Sequence changes in a nanobody against a Flavobacterium HTH cro/C1-type domain-containing protein

Target, the HTH cro/C1-type domain-containing protein from Flavobacterium: MSTTKKIYKINNYICEFIRTNWFKPGDSNDKLAAFFVVHDSIIAKIKSADNYNIPVHTLSKICYYKEITLSDFFKILEKEYGEKLYEDYFEEKK

Starting nanobody, numbered sequentially along the chain: DVQLVESGGGSVQAGGSLRLSCAASGKLSDKFSMGWFRQAPGKEREGVAAGYPNYGILYYADSVKGRFTVSLDNAENTVYLQMNSLKPEDTALYYCAAANEIGGRLFRLSKYDYWGQGTQVTVSS

Structure prediction before any mutation:
């Protein structure tokens, strides 16, 4: 078993996008969880940017309540991050 | 704040073309959304085209698909509406609208925070 942690950049960019565009400063986890209809631990994981492999169903729910299609979400994401989205992973030591 | 100024309206015969401009001043995010809306006398304001021009994400009302095209000039901070094959039914006051927040229904008026003054398009038969 590996003692290193694989960091998949696309997941970090997805969480960064959600956090910076849809979470306002000072929004509580409870408020955000209620708006997106997710558990508050999911909000905490998105806020932390600590290697959260966001499930597709969670992403689709977030986009649903923001009234944007997944296709439009990913078109915007590809324009914002470009080739970085297609980088594989890097390993983070301890 | 953002200010939007439409220009390019005028009178044209059916089958003609016009290009409307929407120049933005102030802080539009590169992620901005925009919409072109129109209001004919005695009718409600309706969406014509909307999307995220900087990302190439654009949607059109069925009544204008294939005839109207939105484009963006980043250097001039200006969004265009090219209107071809104009019909008398296209006669209206045309407004551009913009918002910095990503998301929301693109054809919903309340999504947009900034509105232009409107420019008149008149299409005679």

All structures and binding effects described here were predicted by computation, and none was measured.

1. The first mutant changed binder Tyr55 to Lys and Tyr59 to Leu in CDR2, and Gly103 to Asp in CDR3. Tyr55 had rested against target Ile76, Lys79 and Glu80, hydrogen-bonding to the last. Tyr59 had hydrogen-bonded to target Asp72, and Gly103 had grazed target Lys66 through Ile68. The predicted outcome for engagement was a large loss, and the starting design remained the parent sequence. No reliable pose emerged, possibly because aromatic packing was lost, although no change was isolated.

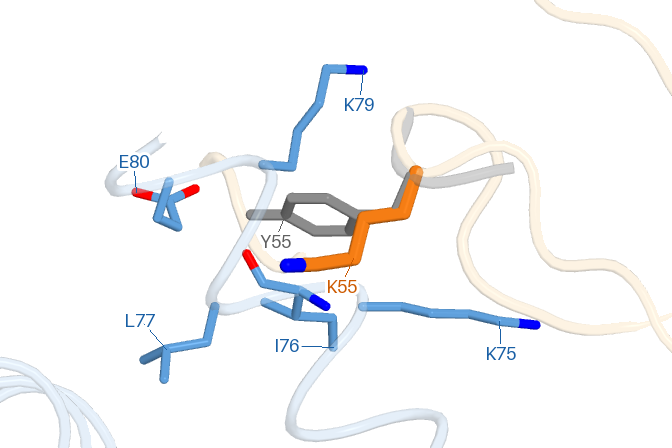
Binder Tyr55 to Lys, with the old side chain gray, the new one orange, and target residues including Ile76, Lys79 and Glu80 blue. The close-ups each come from a single predicted structure, whose polar contacts are dashed; the discussion ignores those that don't recur across predictions.

2. Binder Arg105 to Pro replaced a CDR3 residue that had formed a salt bridge with target Glu67. Put simply, the mutant was predicted to stick much as before, and it was not kept. Proline still lay against Glu67, but the bridge disappeared, as did that from binder Arg108. These charge pairs apparently contributed little overall.

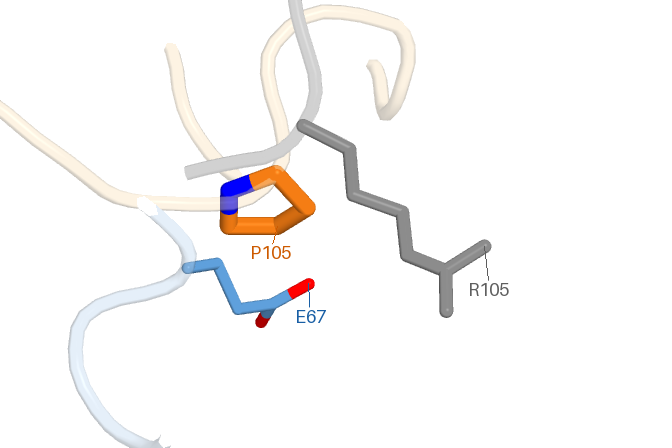
Binder Arg105 to Pro, with target Glu67.

3. This mutant combined binder Lys31 to His (CDR1), Ile57 to Leu (CDR2) and Ile102 to Val (CDR3). Lys31 had touched target Asn21 and paired with Glu80, while Ile57 had lain against target Asp72, Lys75 and Ile76. Ile102 had contacted target Phe17 and Ile76, with a backbone hydrogen bond to Trp22. The computed effect on binding was detrimental, and the parent sequence stood. His31 hydrogen-bonded to Asn21 but lacked the salt bridge, Leu57 kept the same partners, and Val102 packed against Trp22 in place of Ile76. Either lost contact could have been responsible.

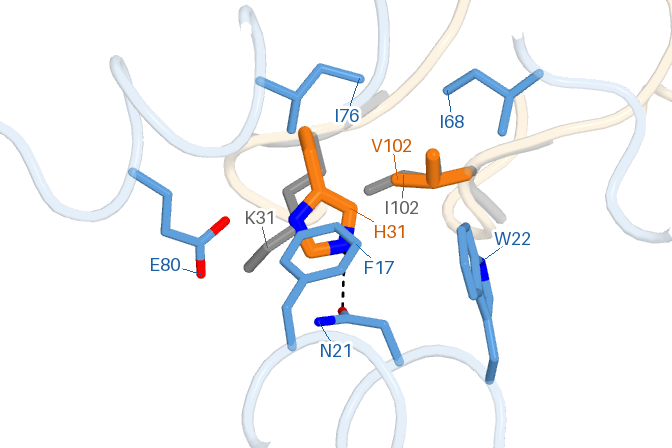
Binder Ile102 to Val and Lys31 to His, with target Phe17, Asn21, Trp22, Ile76 and Glu80.

4. Binder Ile102 to Asn altered only the residue lying against target Phe17 and Ile76. The modelled outcome for engagement was a loss, and the change was dropped. Asn102 merely brushed target Asn21 and Trp22, and the binder shifted, losing its salt bridges to target Glu67 while its Tyr59 reached target Ile68 and Thr69. A polar amide probably suited the hydrophobic patch poorly.

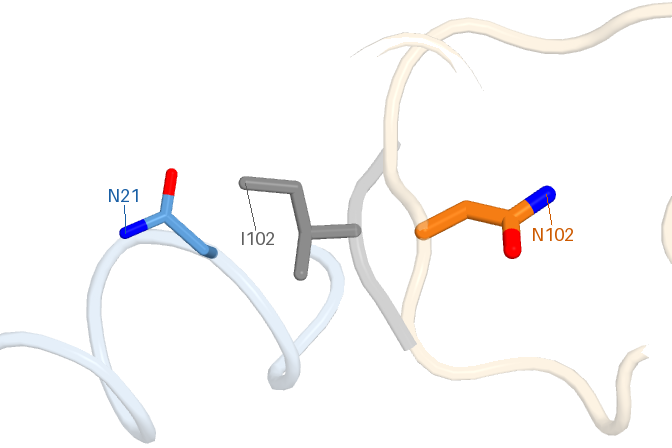
Binder Ile102 to Asn, with target Asn21.

5. Binder Tyr52 to Leu and Tyr55 to Thr in CDR2 accompanied Arg108 to His in CDR3. Tyr52 had grazed target Ile76, Tyr55 had covered target Ile76, Lys79 and Glu80, and Arg108 had paired with target Glu67. The mutant was predicted to stick far less tightly and was discarded. It could not be placed with confidence. Removing the tyrosine rings was a plausible cause, but their share could not be separated from the arginine's.

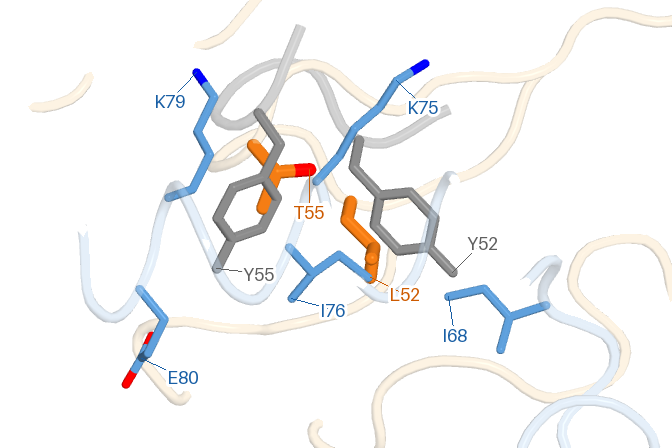
Binder Tyr55 to Thr and Tyr52 to Leu, with target Ile76, Lys79 and Glu80.

6. Binder Ile102 to Ser again replaced the side chain that met target Phe17 and Ile76. The predicted effect on binding was strongly detrimental, so isoleucine stayed. No dependable pose was found. Together with the asparagine mutant, this suggested that the site needed nonpolar bulk, which a short polar side chain could not supply.

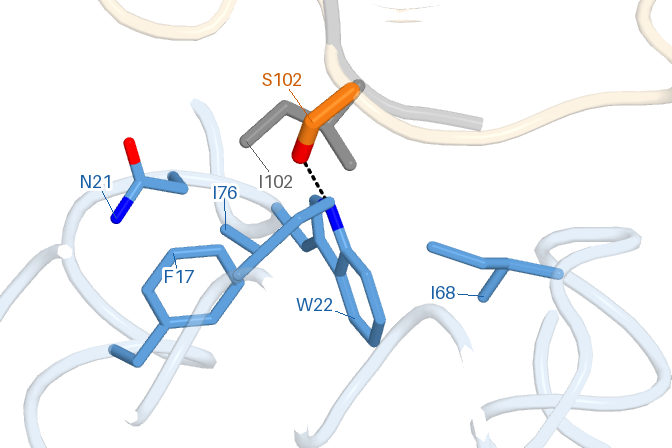
Binder Ile102 to Ser, with target Phe17, Trp22 and Ile76.

7. Binder Ile57 to Arg changed the residue resting against target Asp72, Lys75 and Ile76. The computed outcome for engagement was a loss, leaving the parent sequence in place. Arginine gained a salt bridge to Asp72 and a hydrogen bond to target Ser71, but neither it nor binder Ile102 now packed against Ile76, although binder Lys31 did. The new polar bonds probably failed to repay the lost isoleucine packing.

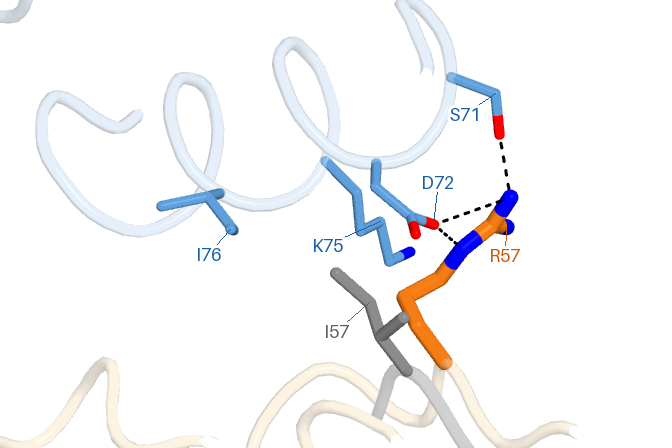
Binder Ile57 to Arg, with target Ser71, Asp72, Lys75 and Ile76.

8. Binder Arg105 to Glu reversed the charge of a residue that had paired with target Glu67. Put simply, the change was predicted to make the binder stick more tightly, and this mutant became the parent sequence. Glu105 made only glancing contact with Glu67. As with proline, the salt bridge appeared dispensable, but the contacts did not explain the gain.

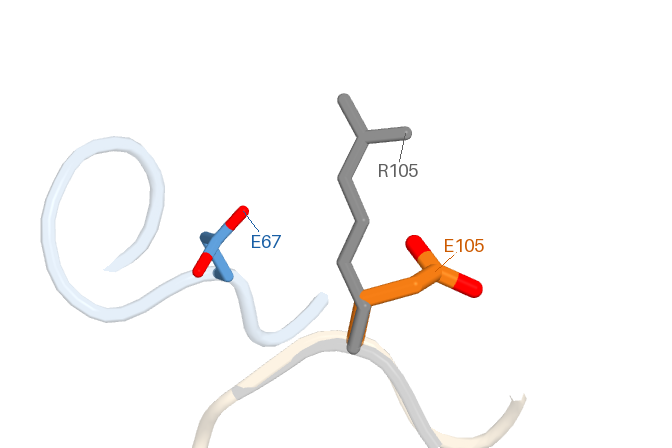
Binder Arg105 to Glu, with target Glu67.

9. Binder Tyr59 to Trp was combined with Glu101 to Met and Gly104 to Arg in CDR3. Tyr59 had hydrogen-bonded to target Asp72, Glu101 had brushed target Lys24, and Gly104 had shared a backbone-to-backbone hydrogen bond with target Lys66. The modelled effect on binding was severely detrimental, and none of the changes was kept. No trustworthy pose resulted. A side chain at position 104 may have obstructed the close approach of the backbones, though the other changes could also have mattered.

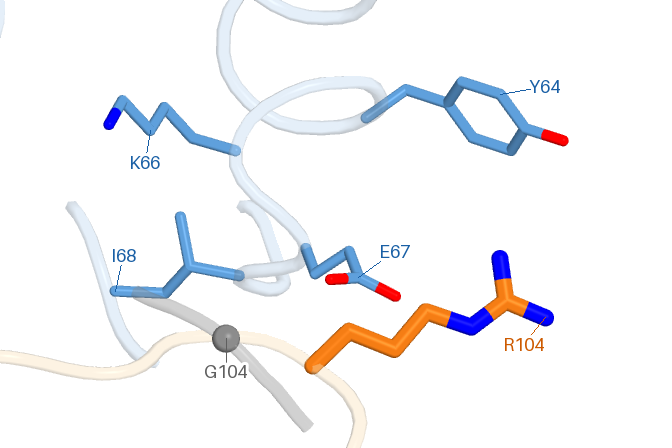
Binder Gly104 to Arg, with target Tyr64, Lys66, Glu67 and Ile68.

10. Binder Asn54 to Ser shortened a CDR2 residue that had only skimmed target Lys79. Predicted engagement was essentially unchanged, and the parent sequence was retained. Serine skimmed Lys79 too, while binder Lys31 lost its packing against target Glu80. Position 54 seemed peripheral enough to accept either small polar residue.

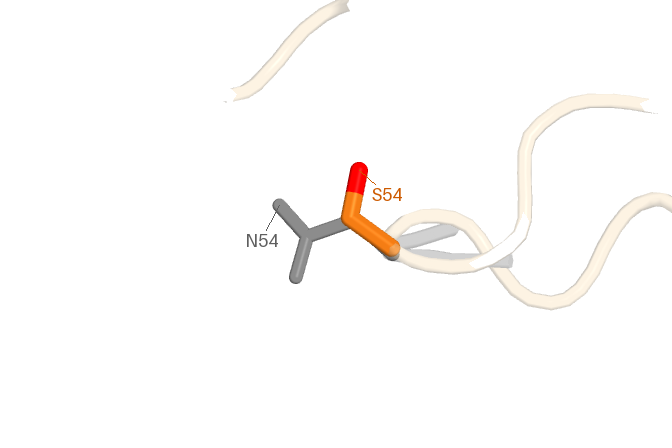
Binder Asn54 to Ser, with no target residue near enough to be drawn.

11. This mutant carried binder Ile102 to Met, Gly103 to Ala and Gly104 to Tyr. The old residues had, respectively, contacted target Phe17 and Ile76, grazed target Lys66 through Ile68, and bonded to the Lys66 backbone. The binder was predicted to hold far less tightly, and the changes were abandoned. Its position was uncertain. Enlarging neighboring residues may have crowded a loop that lay close to the target.

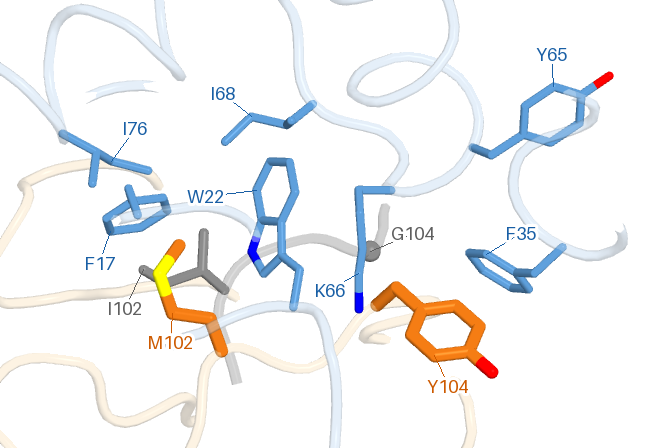
Binder Ile102 to Met and Gly104 to Tyr, with target Phe17, Trp22, Lys66 and Ile76.

12. Binder Asp30 to Tyr (CDR1), Asn54 to Ser and Ala99 to Ser (CDR3) came together. Asn54 had skimmed target Lys79, and the others had made no lasting contact. The computed effect on binding was favorable, and this mutant became the parent sequence. Tyr30 lay against target Glu80 and hydrogen-bonded to it, while binder Lys31 left Glu80 and hydrogen-bonded to target Asn21. Neither serine touched the target steadily. The tyrosine contact offered a possible explanation, but no mutant isolated it.

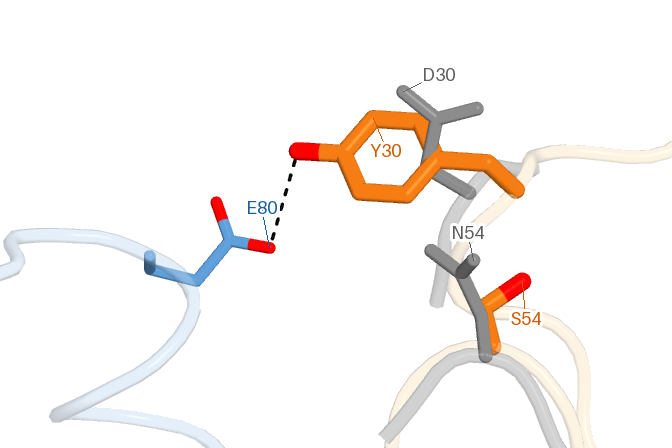
Binder Asp30 to Tyr and Asn54 to Ser, with target Glu80.

13. The next changes were binder Ile57 to Val, Tyr59 to Ser and Gly104 to Pro. Ile57 and Tyr59 had met the target helix around Asp72, and Gly104 had bonded to target Lys66. The predicted outcome for engagement was a large loss, and the mutant was set aside. It had no reliable pose. Smaller side chains may have covered the helix poorly, and proline, which is rigid and lacks an amide hydrogen, may have disturbed the backbone pairing.

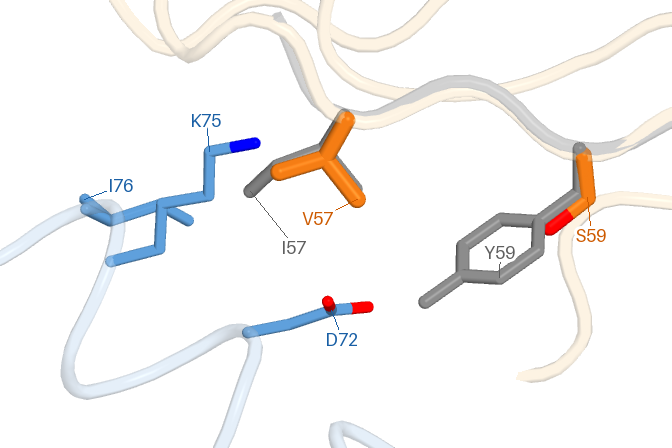
Binder Ile57 to Val and Tyr59 to Ser, with target Asp72, Lys75 and Ile76.

14. Binder Tyr52 to Ala removed a ring that, in this parent sequence, had rested against target Ile76. Put simply, the binder was expected to stick far less tightly, so tyrosine stayed. The mutant could not be positioned with confidence. The ring probably helped to bury Ile76 and may also have supported the surrounding binder loops.

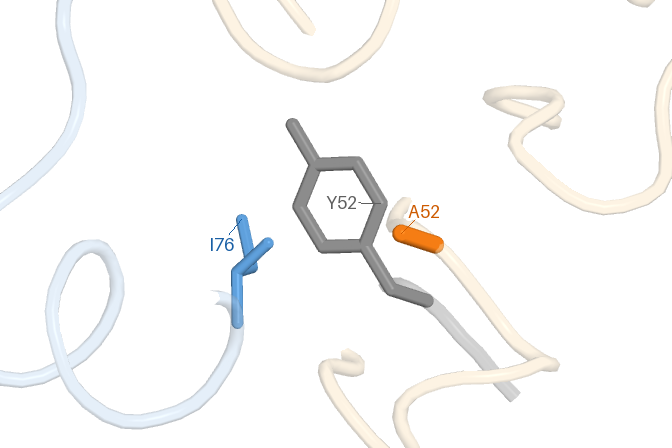
Binder Tyr52 to Ala, with target Ile76.

15. Binder Ile57 to Glu, Ile102 to Tyr and Glu105 to Asn were made together. Both isoleucines had contacted target Ile76, Ile102 had also met target Phe17, and Glu105 had brushed target Glu67. The modelled effect on binding was strongly detrimental, and the parent sequence stood. No convincing pose emerged. Glu57 may have been repelled by target Asp72, or Tyr102 may have been too large for its site.

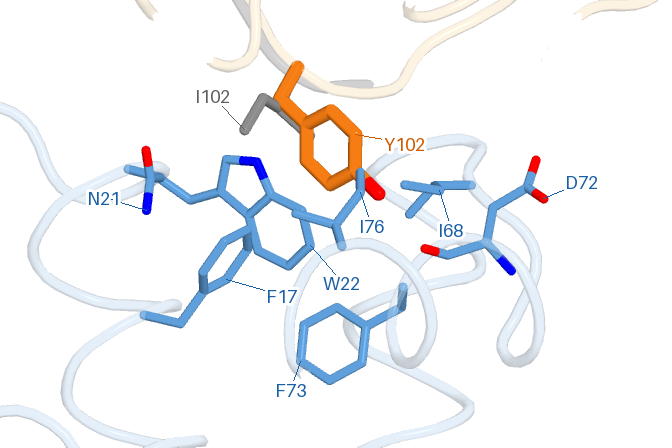
Binder Ile102 to Tyr, with target Phe17, Trp22, Phe73 and Ile76.

16. Binder Lys31 to Gln replaced the residue hydrogen-bonded to target Asn21. The computed outcome for engagement was no appreciable change, and lysine was retained. Gln31 hydrogen-bonded to target Glu80, binder Tyr30 lost its contacts there, and binder Glu101 lost a salt bridge to target Lys66. The new bond may have offset these losses, or these polar contacts may have counted for little.

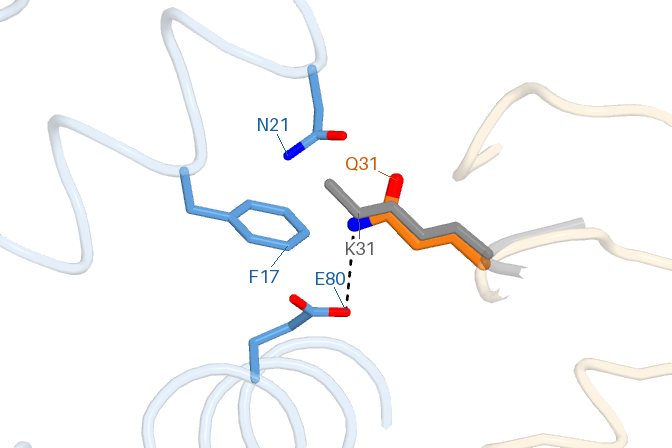
Binder Lys31 to Gln, with target Phe17, Asn21 and Glu80.

17. This mutant combined binder Tyr30 to Asn, Ile57 to Gln and Ile102 to Glu. Tyr30 had contacted target Glu80, and both isoleucines had lain against target Ile76. The binder was predicted to stick much less tightly, and the changes were rejected. Its placement was unresolved. A charge beside target Phe17 and Ile76 was probably costly, consistent with the earlier polar residues at position 102, though all three changes could have contributed.

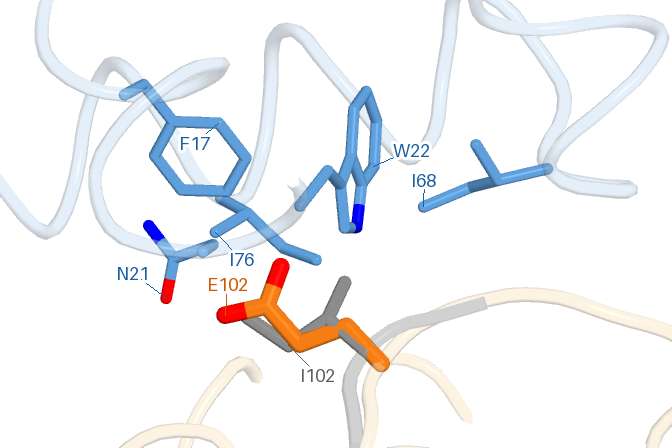
Binder Ile102 to Glu, with target Phe17, Trp22 and Ile76.

18. Binder Tyr30 to Lys, Lys31 to His and Ile57 to Phe replaced residues that had touched, respectively, target Glu80, Asn21, and the patch of Asp72, Lys75 and Ile76. The predicted effect on binding was highly detrimental, and the mutant was not kept. Lys30 formed a salt bridge with Glu80 and His31 lay against it, but Phe57 no longer met Asp72. Binder Tyr55 lost its packing against Glu80, as did binder Ile102 against Ile76. Disturbed packing apparently outweighed the new charge pair.

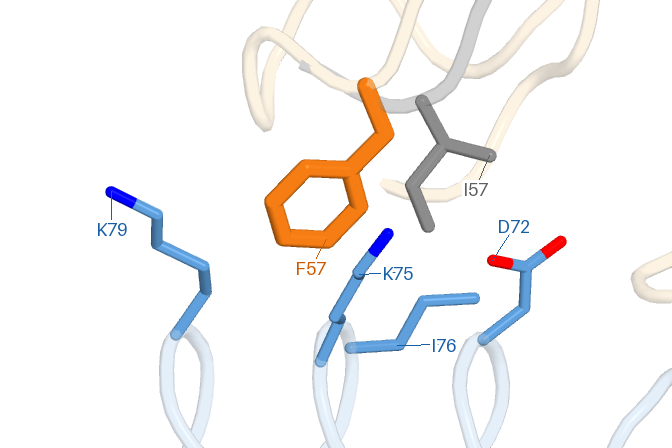
Binder Ile57 to Phe, with target Asp72, Lys75, Ile76 and Lys79.

The best design was mutant 12, carrying Asp30 to Tyr, Asn54 to Ser, Ala99 to Ser and Arg105 to Glu. It was predicted to bind far better than the starting nanobody, with moderate confidence in the modelled interface.

Final sequence: DVQLVESGGGSVQAGGSLRLSCAASGKLSYKFSMGWFRQAPGKEREGVAAGYPSYGILYYADSVKGRFTVSLDNAENTVYLQMNSLKPEDTALYYCAASNEIGGELFRLSKYDYWGQGTQVTVSS

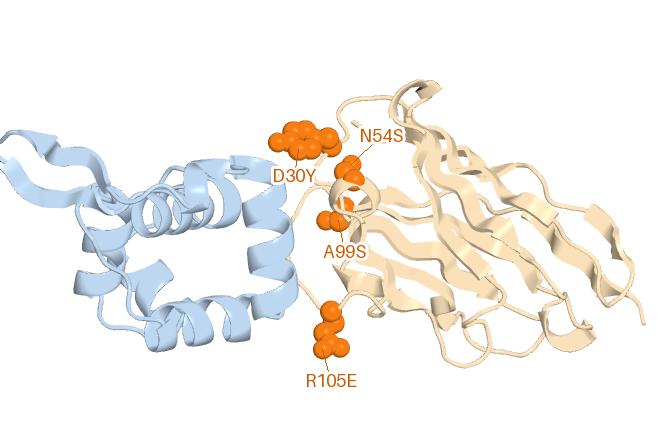
The final complex, with the target pale blue, the binder pale orange, and side chains that differ from the start as orange spheres.

Overall, the predictions favored a binder that covered target Phe17 and Ile76 with well-fitted nonpolar side chains. Single changes supported isoleucine at binder positions 57 and 102 and an aromatic ring at 52. Binder Tyr55 and Tyr59, which added hydrogen bonds to target Glu80 and Asp72, and binder Gly104, paired with the target backbone at Lys66, also appeared valuable, but were changed only in combinations. At the binder's edges, the predictions preferred glutamate to arginine at 105, accommodated tyrosine at 30, and tolerated glutamine at 31 and serine at 54. They disfavored polar residues at 102, removal of the CDR2 rings, combinations that replaced Gly104, and salt bridges gained at the expense of packing around target Ile76.